# Nanobody variants against an MpsC domain-containing protein from Bacillales

The surface covered by the nanobody combined a helical face with the adjacent strand and its flanking loops. It belonged to a Na+-translocating membrane potential-generating system MpsC domain-containing protein from Bacillales, of which the sequence below may represent a single domain. All structures and binding effects described here were computed, and experiments would be required to confirm them.

Target sequence: MNRTRSSIEREVSNFIGAYIKDTLGRGPRDTEIKIVDNVLIFFIKGILTPMEKYILKTPEGKSVVLKSRQLFVESTNEEYMKFFEKTVGAKVLQNYESWDLENDSAVGVLVFERKVLQN

Starting nanobody (VHH): EVQLLESGGGEVQPGGSLRLSCAASGSTFTVLHTSWYRQAPGKQREWVSTIYKSGDIDYAESVKGRFTISRDNAKNTLYLQMSSLRAEDTAVYYCARRYFRSGYGLEILDYWGQGTLVTVKP

In silico complex, binder last:
């Protein structure tokens, strides 16, 4: 079966949407995946739940939501990183992720040990 | 300052054994997983093994059955027990950690040690 860039991008996007829905009860509003050589970039918008949006309006709310999201990442990172590596067929050498709760978005850059698309 | 320091490298005969250590310091960040990589002269860096926060362990096919990864969380130290060493295992061995850093944003970052040389004599 031939793998294309758009096929891998779609597979990753579908996983992110389904995984967030299964774990947080609501999928993201937007997910964008870009692949260049050995780099996969993801952008996610609409990551906050309705409850989190209300909590964030309070002075203490940012720290509470950050802590809960910290625990969420701690409990899920292994699983979604294994999915990315299995889908790409390579190990991640560098992972840079930032979750921006004020802008309801996340971005990640995964640098793989070899090209994501084989020639 | 986060520091990862590998030790235990050296020269060994084929079929021999070595135990590598990686001591971590300078961080209160959450550790998501720790890994060993290696790089032979003129080659790309190659993944060797990972132990996850959960305790799950993965090995590269080329080392499975010969290498054992382990950790001592109380000492903040990662180990790699290497046995049945071959000439192709000659490389600089690096430890790496994936950290989760929390503040006003949530960040995941990878950090690397400087490496320790393992030489398997012909």
């Amino acid at each position: 079966m031939n793998r294309t860039r758009s096929s891998i991008e779609r597979e990753v996007s579908n996983f992110i949407g389904a995984y967030i829905k299964d774990t947080l009860g609501r999928g993201p509003r937007d997910t964008e995946i870009k692949i260049v050589d050995n780099v996969l970039i993801f952008f996610i918008k609409g990551i906050l739940t309705p409850m989190e949006k209300y909590i964030l309006k309070t002075p203490e709310g940012k720290s509470v939501v950050l802590k809960s999201r910290q625990l969420f990442v701690e409990s899920t990172n292994e699983e979604y990183m294994k999915f990315f590596e299995k889908t790409v067929g390579a190990k991640v050498l560098q992972n840079y992720e930032s979750w921006d709760l004020e802008n309801d978005s996340a971005v990640g850059v995964l640098v793989f040990e070899r090209k994501v698309l084989q020639n | 300052e986060v520091q990862l320091l590998e030790s235990g490298g050296g020269e060994v005969q084929p079929g021999g054994s070595l135990r590598l250590s990686c001591a971590a310091s300078g961080s209160t960040f959450t550790v998501l997983h720790t890994s060993w990589y290696r790089q032979a002269p003129g080659k790309q860096r190659e993944w060797v093994s990972t132990i996850y926060k959960s305790g799950d362990i993965d090995y590269a096919e080329s080392v499975k059955g010969r290498f054992t990864i382990s950790r001592d969380n109380a000492k903040n130290t990662l180990y790699l027990q290497m046995s049945s060493l071959r000439a192709e295992d000659t490389a600089v061995y690096y430890c790496a950690r994936r950290y989760f850093r929390s503040g006003y944003g949530l960040e995941i970052l990878d950090y690397w040690g400087q490496g320790t040389l393992v030489t398997v004599k012909p």

Residues are numbered sequentially along each chain, not by an antibody scheme. In the starting model, CDR3 ran alongside the target strand, while CDR1 and CDR2 met the helical face and framework aromatics lay over target residues Lys91 to Gln94. Each mutant was built on and compared with the current lead, initially the starting nanobody.

## 1. Leu32Phe/Asp58Thr

Predicted affinity fell with Leu32Phe in CDR1 and Asp58Thr in CDR2. Leu32 had rested against target Glu74 and Asn77, and Asp58 had formed a salt bridge with target Lys91. The mutant could not be placed reliably on the target, so its contacts were unknown. Added bulk against the helix, loss of the charge pair, or both may have been responsible. Neither substitution was kept.

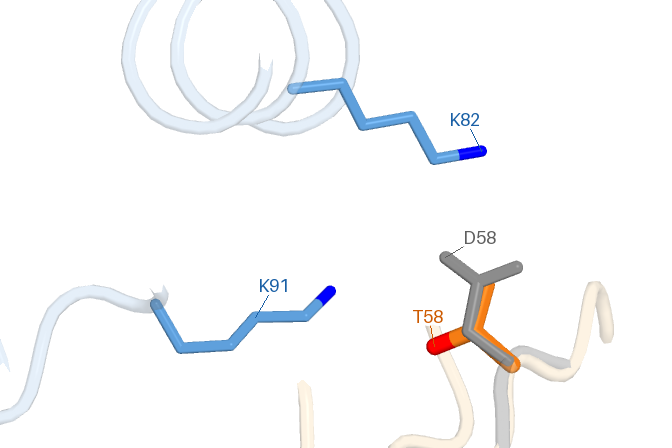
Asp58Thr near target Lys82 and Lys91, with the mutant laid onto the earlier pose (old side chain gray, new side chain orange, target residues blue). Throughout, dashed lines are the polar contacts of just the one model drawn; the discussion ignores those that don't recur across predictions.

## 2. Ser54Arg/Arg98Asn

The mutant combining Ser54Arg in CDR2 with Arg98Asn in CDR3 underperformed in silico and was set aside. In the current lead, Ser54 hydrogen-bonded to target Glu78 and Arg98 lay against Asn95 of the target strand. Enlarging the first side chain or shortening the second could have disturbed these contacts, but no dependable model of the complex emerged, and the effects could not be separated.

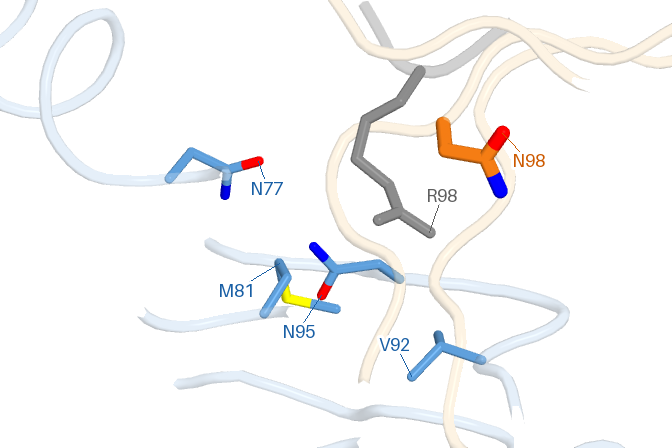
Arg98Asn, superposed on the earlier pose, with target Asn77, Met81, Val92 and Asn95.

## 3. Asp58Glu/Gly105Leu

With Asp58Glu in CDR2 and Gly105Leu in CDR3, predicted affinity rose, and the mutant became the current lead. Glu58 preserved the salt bridge to target Lys91, although it also approached the like charge of target Glu85. Gly105 had only grazed target Trp99, whereas Leu105 lay against target Asp100.

Elsewhere, the backbone of binder Trp47 gained a hydrogen bond to target Glu113, while binder Leu32 and Leu109 lost contact with target Glu74 and Tyr96, respectively. The longer acid or the extra surface buried by leucine may have helped, but neither was tested alone.

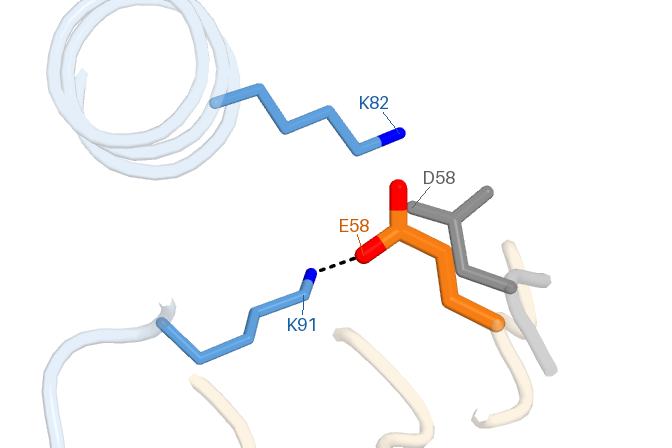
Asp58Glu with target Lys82 and Lys91.

## 4. Tyr104Arg

The CDR3 mutant Tyr104Arg was predicted to bind better and was carried forward. Tyrosine had offered a hydrogen bond to target Glu102, and arginine replaced it with salt bridges to target Asp100 and Glu102. A long, positively charged side chain appeared to suit this acidic patch, where the target strand gives way to a loop.

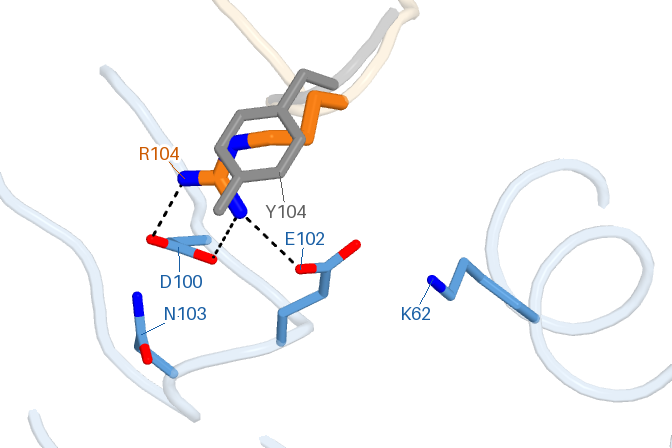
Tyr104Arg with target Lys62, Asp100, Glu102 and Asn103.

## 5. Ile108Val

Predicted affinity was lower for Ile108Val in CDR3, so isoleucine was retained. In the current lead, Ile108 touched target Asn95 and Glu97 and shared a main-chain hydrogen bond with Glu97. Valine maintained the interactions with Glu97 but no longer reached Asn95. Being one carbon smaller, it probably covered the strand less fully while offering nothing in exchange.

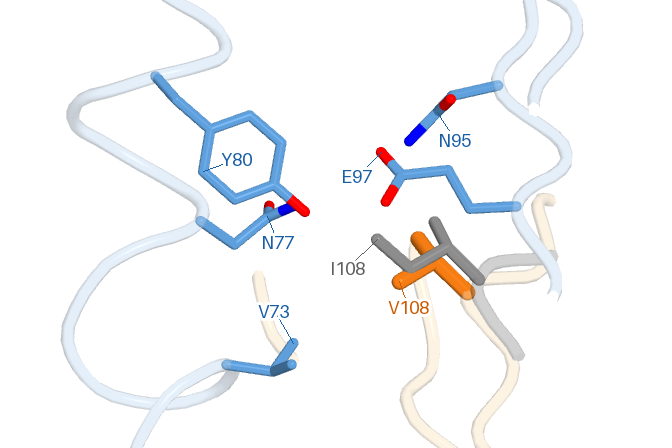
Ile108Val among target Val73, Asn77, Tyr80, Asn95 and Glu97.

## 6. Leu106Tyr

Leu106Tyr in CDR3 made predicted affinity fall sharply and was rejected. Leu106 had nestled among target Leu66, Arg69, Trp99 and Leu101, with its backbone hydrogen-bonded to that of Trp99. Tyrosine kept most of this arrangement and added hydrogen bonds to the main chain of target Leu66 and Lys67, but lost Leu101. Binder Ile108 also parted from target Asn95, while binder Arg98 gained contact with target Met81. The largely nonpolar site may accommodate a branched aliphatic group better than a rigid ring, even one that adds hydrogen bonds.

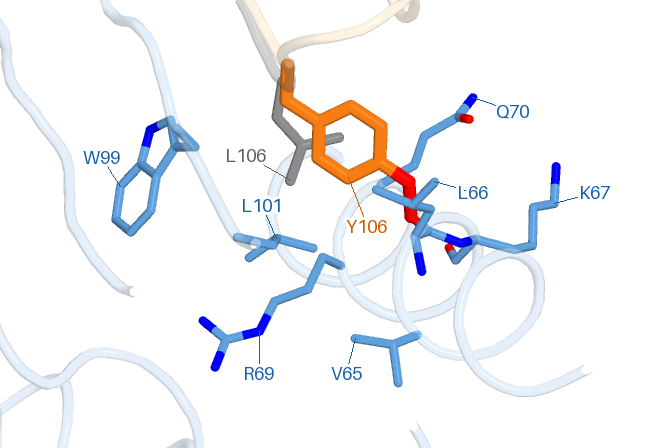
Leu106Tyr with surrounding target residues, including Leu66, Lys67, Arg69, Trp99 and Leu101.

## 7. Arg104His/Leu106Phe

The CDR3 double mutant Arg104His/Leu106Phe was predicted to bind far worse, leaving the current lead in place. Histidine, shorter and mostly neutral, gave up the salt bridges to target Asp100 and Glu102 and only brushed target Lys62 and Glu102. Phe106 retained the contacts of leucine and added target Gln70, but binder Ile108 again lost target Asn95. Both the missing charge and the ring at position 106 were plausible causes, and their shares remained unresolved.

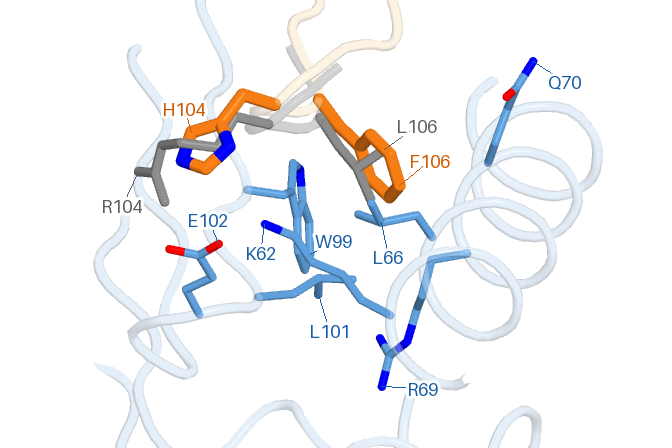
Arg104His/Leu106Phe with target Lys62, Leu66, Arg69, Gln70, Trp99, Leu101 and Glu102.

## 8. Phe100Leu

Phe100Leu, in CDR3, outperformed the current lead in silico and replaced it. Phenylalanine had lain across Gln70, Val73 and Glu74 of the target helix, whereas leucine touched only Gln70 and Val73. Nearby, binder Leu106 gained target Gln70 and released target Leu101. The contacts gave no clear explanation, although a smaller side chain may have let the loop settle more comfortably against the helix.

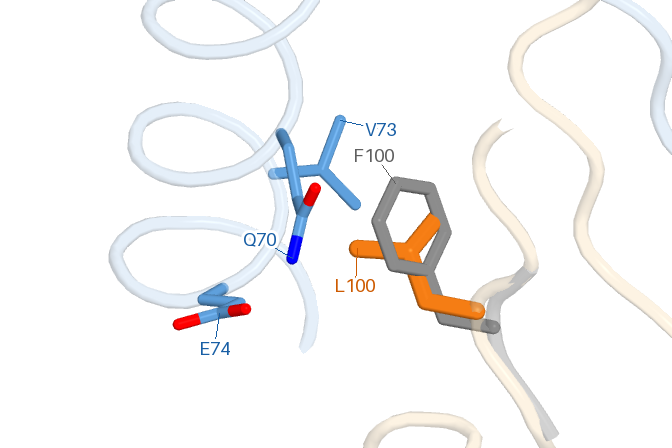
Phe100Leu beside target Gln70, Val73 and Glu74.

## 9. Arg98Thr

Predicted affinity was much lower with Arg98Thr, near the start of CDR3, and arginine was kept. Arg98 had leaned on target Asn95, but the mutant yielded no trustworthy binding geometry for comparison. A short, branched threonine may have been unable to span the distance to the strand or to support the loop. This reading was also consistent with mutant 2, which included Arg98Asn.

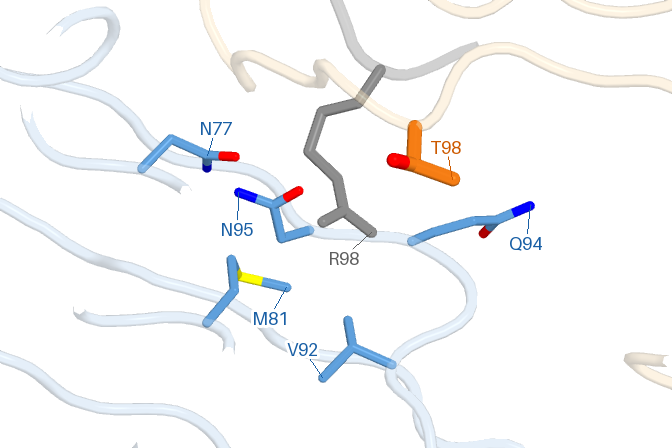
Arg98Thr with target Asn77, Met81, Val92, Gln94 and Asn95.

## 10. Arg104Leu/Ile108Val

Together, the CDR3 substitutions Arg104Leu/Ile108Val underperformed in silico and were dropped. Leu104 could not reproduce the salt bridge from arginine to target Glu102 and made only glancing contact with target Lys62. Val108 this time kept the contacts of isoleucine, including target Asn95.

Binder Thr30 and Leu32 gained contacts on the helical face, while binder Asp56 lost its salt bridge to target Lys82 and binder Ser102 its hydrogen bond to target Gln70. Removing the charge at position 104 probably contributed, although Ile108Val had also been unfavorable alone.

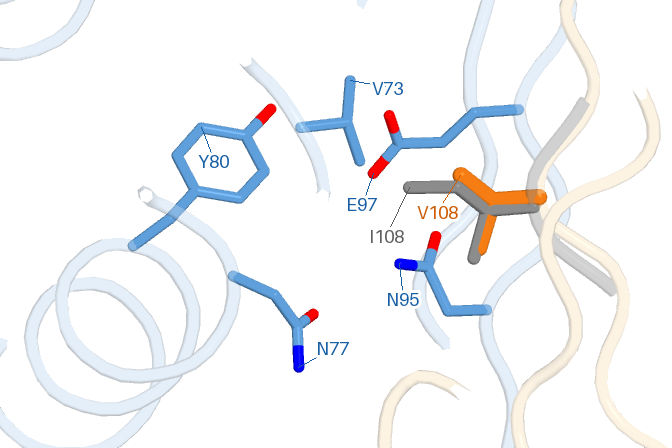
Ile108Val in the double mutant, with target Val73, Asn77, Tyr80, Asn95 and Glu97.

## 11. Ile108His

When Ile108His was introduced into CDR3, predicted affinity fell steeply, and the current lead stood. Histidine preserved the packing and main-chain hydrogen bond with target Glu97 but lost target Asn95. Binder Trp112 also came away from target Leu93, while binder Leu32 regained target Glu74. A flat, polar ring seemed to fit poorly here and may have shifted the binder along the strand.

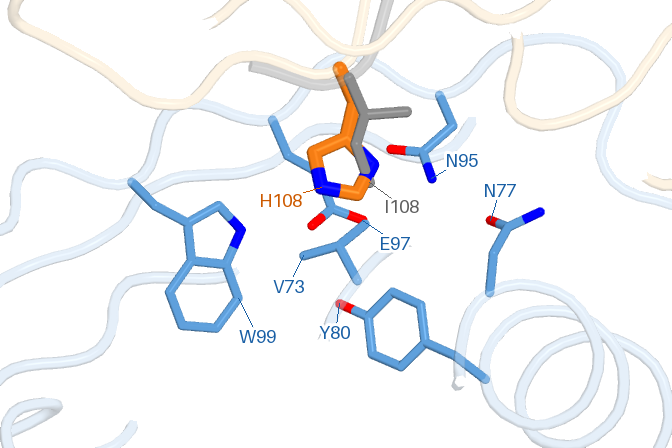
Ile108His among target Val73, Asn77, Tyr80, Asn95, Glu97 and Trp99.

## 12. Glu107Asn

The CDR3 substitution Glu107Asn underperformed by a wide margin in silico and was not retained. Glu107 had contacted target Ser98, and the position of the mutant on the target was too uncertain to interpret. That modest contact did not account for so large an effect. Because its neighbors Leu106 and Ile108 both paired with the target backbone, the glutamate may have helped hold this segment in shape.

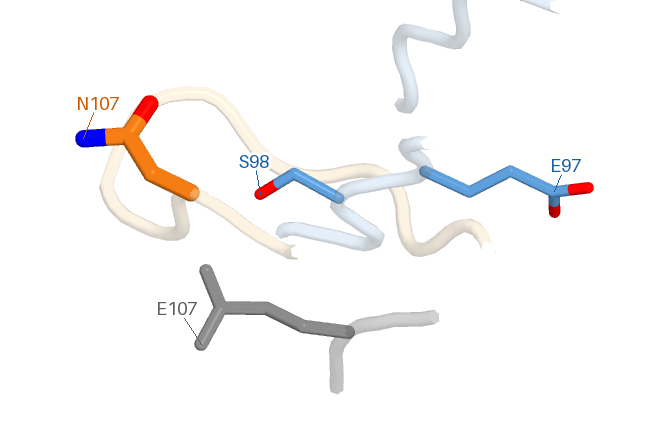
Glu107Asn, overlaid on the earlier pose, with target Glu97 and Ser98.

## 13. Asp110Tyr

Asp110Tyr, near the end of CDR3, left predicted affinity essentially unchanged and was not adopted. Aspartate had touched target Gln94 and Asn95 and hydrogen-bonded to the Asn95 backbone. Tyrosine lost that bond but extended the packing to target Leu93. Binder Arg98 moved from target Asn95 to Asn77 and Met81, and binder Asp56 came against target Glu78. The gains and losses apparently balanced.

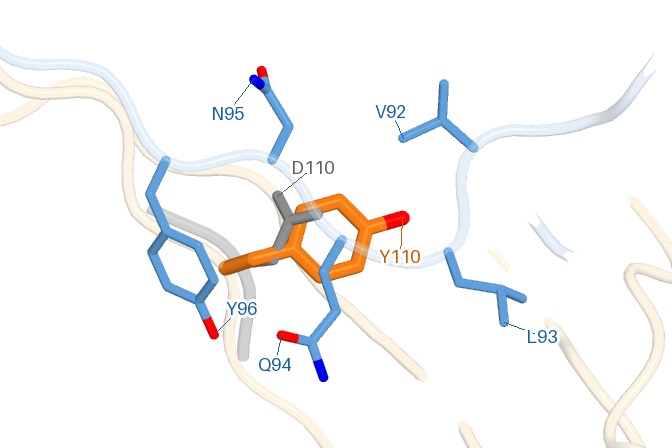
Asp110Tyr alongside target Val92, Leu93, Gln94, Asn95 and Tyr96.

## 14. Asp56Ser

The CDR2 mutant Asp56Ser was predicted to bind about as well as the current lead, which was kept. Asp56 had formed a salt bridge with target Lys82 while lying close to the negative charge of target Glu78. Serine hydrogen-bonded to Glu78 instead, and binder Leu32 gained contact with target Glu74. Relief of the repulsion and the new bond may have offset the lost attraction.

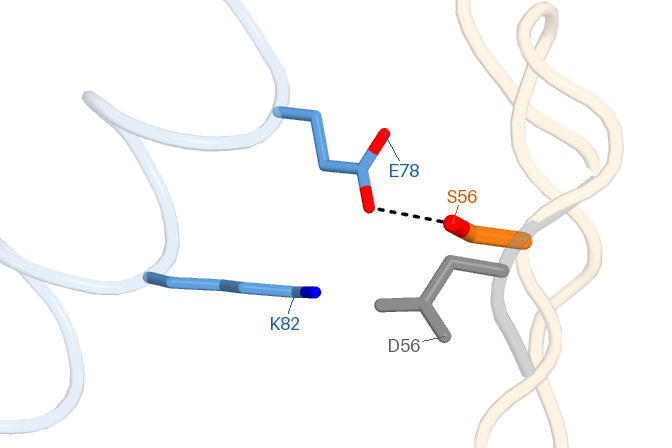
Asp56Ser with target Glu78 and Lys82.

## 15. Ile108Tyr

For Ile108Tyr in CDR3, predicted affinity was far lower, and the mutant was discarded. Tyrosine still touched target Asn95 but lost both the packing and the main-chain hydrogen bond with target Glu97. Binder Trp112 lost target Leu93, as it had with histidine. The bulky ring probably pried this part of CDR3 away from the strand.

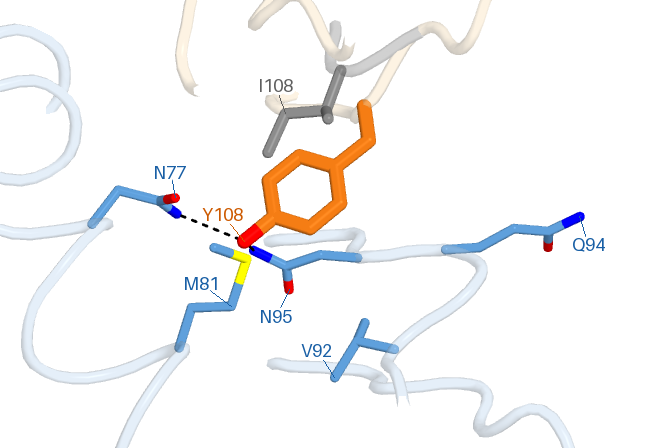
Ile108Tyr, with the earlier binder laid onto the new pose, near target Asn77, Met81, Val92, Gln94 and Asn95.

## 16. Tyr52Arg

Tyr52Arg in CDR2 roughly matched the current lead in silico and was not carried forward. Tyrosine had rested on target Glu78 and Lys82. Arginine stayed against Glu78 but brought its positive charge near target Lys82 and Lys91. Meanwhile, binder Glu58 no longer lay close to target Glu85, and binder Leu32 and Ile108 gained target Glu74 and Val73, respectively. On this surface of mixed charge, one repulsion seemed to have been traded for another.

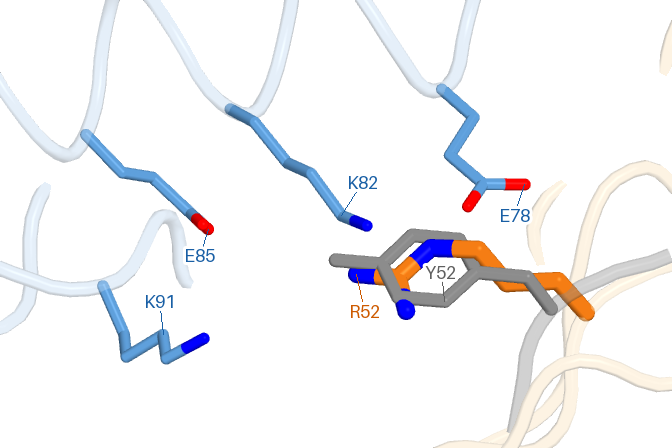
Tyr52Arg with target Glu78, Lys82, Glu85 and Lys91.

## 17. Ile108Arg

Predicted affinity held about steady with Ile108Arg in CDR3, so isoleucine remained. Arginine lost target Asn95 but preserved the packing and backbone pairing with target Glu97. It added a salt bridge to that residue, hydrogen bonds to target Tyr19 and Asn77, and contact with target Tyr80.

Binder Thr30 and Leu32 gained contacts on the helical face, whereas binder Lys53 and Asp56 lost theirs with target Glu74 and Lys82. Unlike the rings, a flexible arginine could apparently reach enough polar partners to compensate for replacing isoleucine.

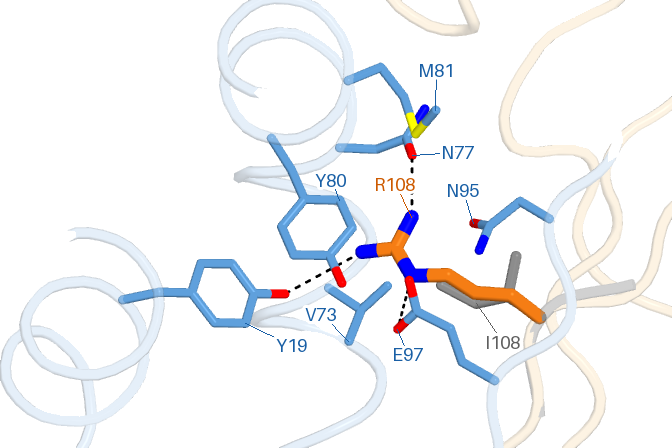
Ile108Arg among target Tyr19, Val73, Asn77, Tyr80, Met81, Asn95 and Glu97.

## Final design and target preferences

The highest-ranked design was mutant 8, carrying Asp58Glu/Phe100Leu/Tyr104Arg/Gly105Leu. It was predicted to bind far better than the starting nanobody, and its interface was modelled with moderate confidence.

Final sequence: EVQLLESGGGEVQPGGSLRLSCAASGSTFTVLHTSWYRQAPGKQREWVSTIYKSGDIEYAESVKGRFTISRDNAKNTLYLQMSSLRAEDTAVYYCARRYLRSGRLLEILDYWGQGTLVTVKP

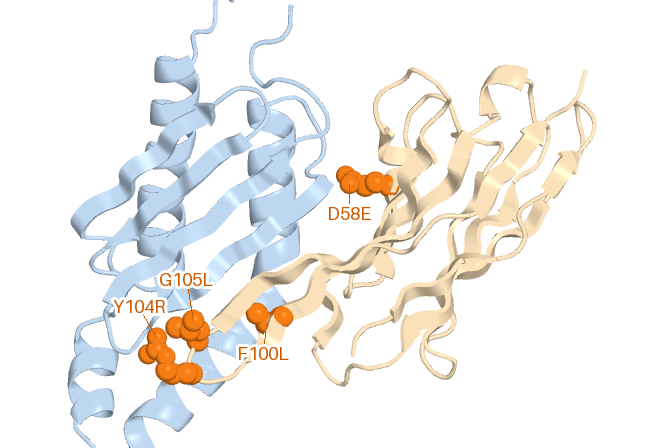
The whole final complex, with the target in pale blue, the binder in pale orange and the side chains that differ from the start as orange spheres.

The predictions favored a binder whose CDR3 paired with the backbone of target Trp99 and Glu97 through positions 106 and 108, with framework Tyr37, Trp47 and Trp112 covering the region around target Lys91 and Leu93. Within CDR3, they favored leucine at 100 and 106 against the helix, arginine at 104 facing the acidic patch at target Glu102, and retention of Arg98 and Glu107. Position 108 accepted isoleucine or arginine about equally. Glu58 and Leu105 were supported only as a pair, and binder positions 52, 56 and 110 each tolerated the one alternative tried.

The predictions argued against aromatic rings at binder positions 106 and 108, shorter side chains at 98, 107 and 108, and loss of the positive charge at 104. Extra hydrogen bonds did not by themselves raise predicted affinity, which appeared to depend more on how well CDR3 fitted between the target helix and strand.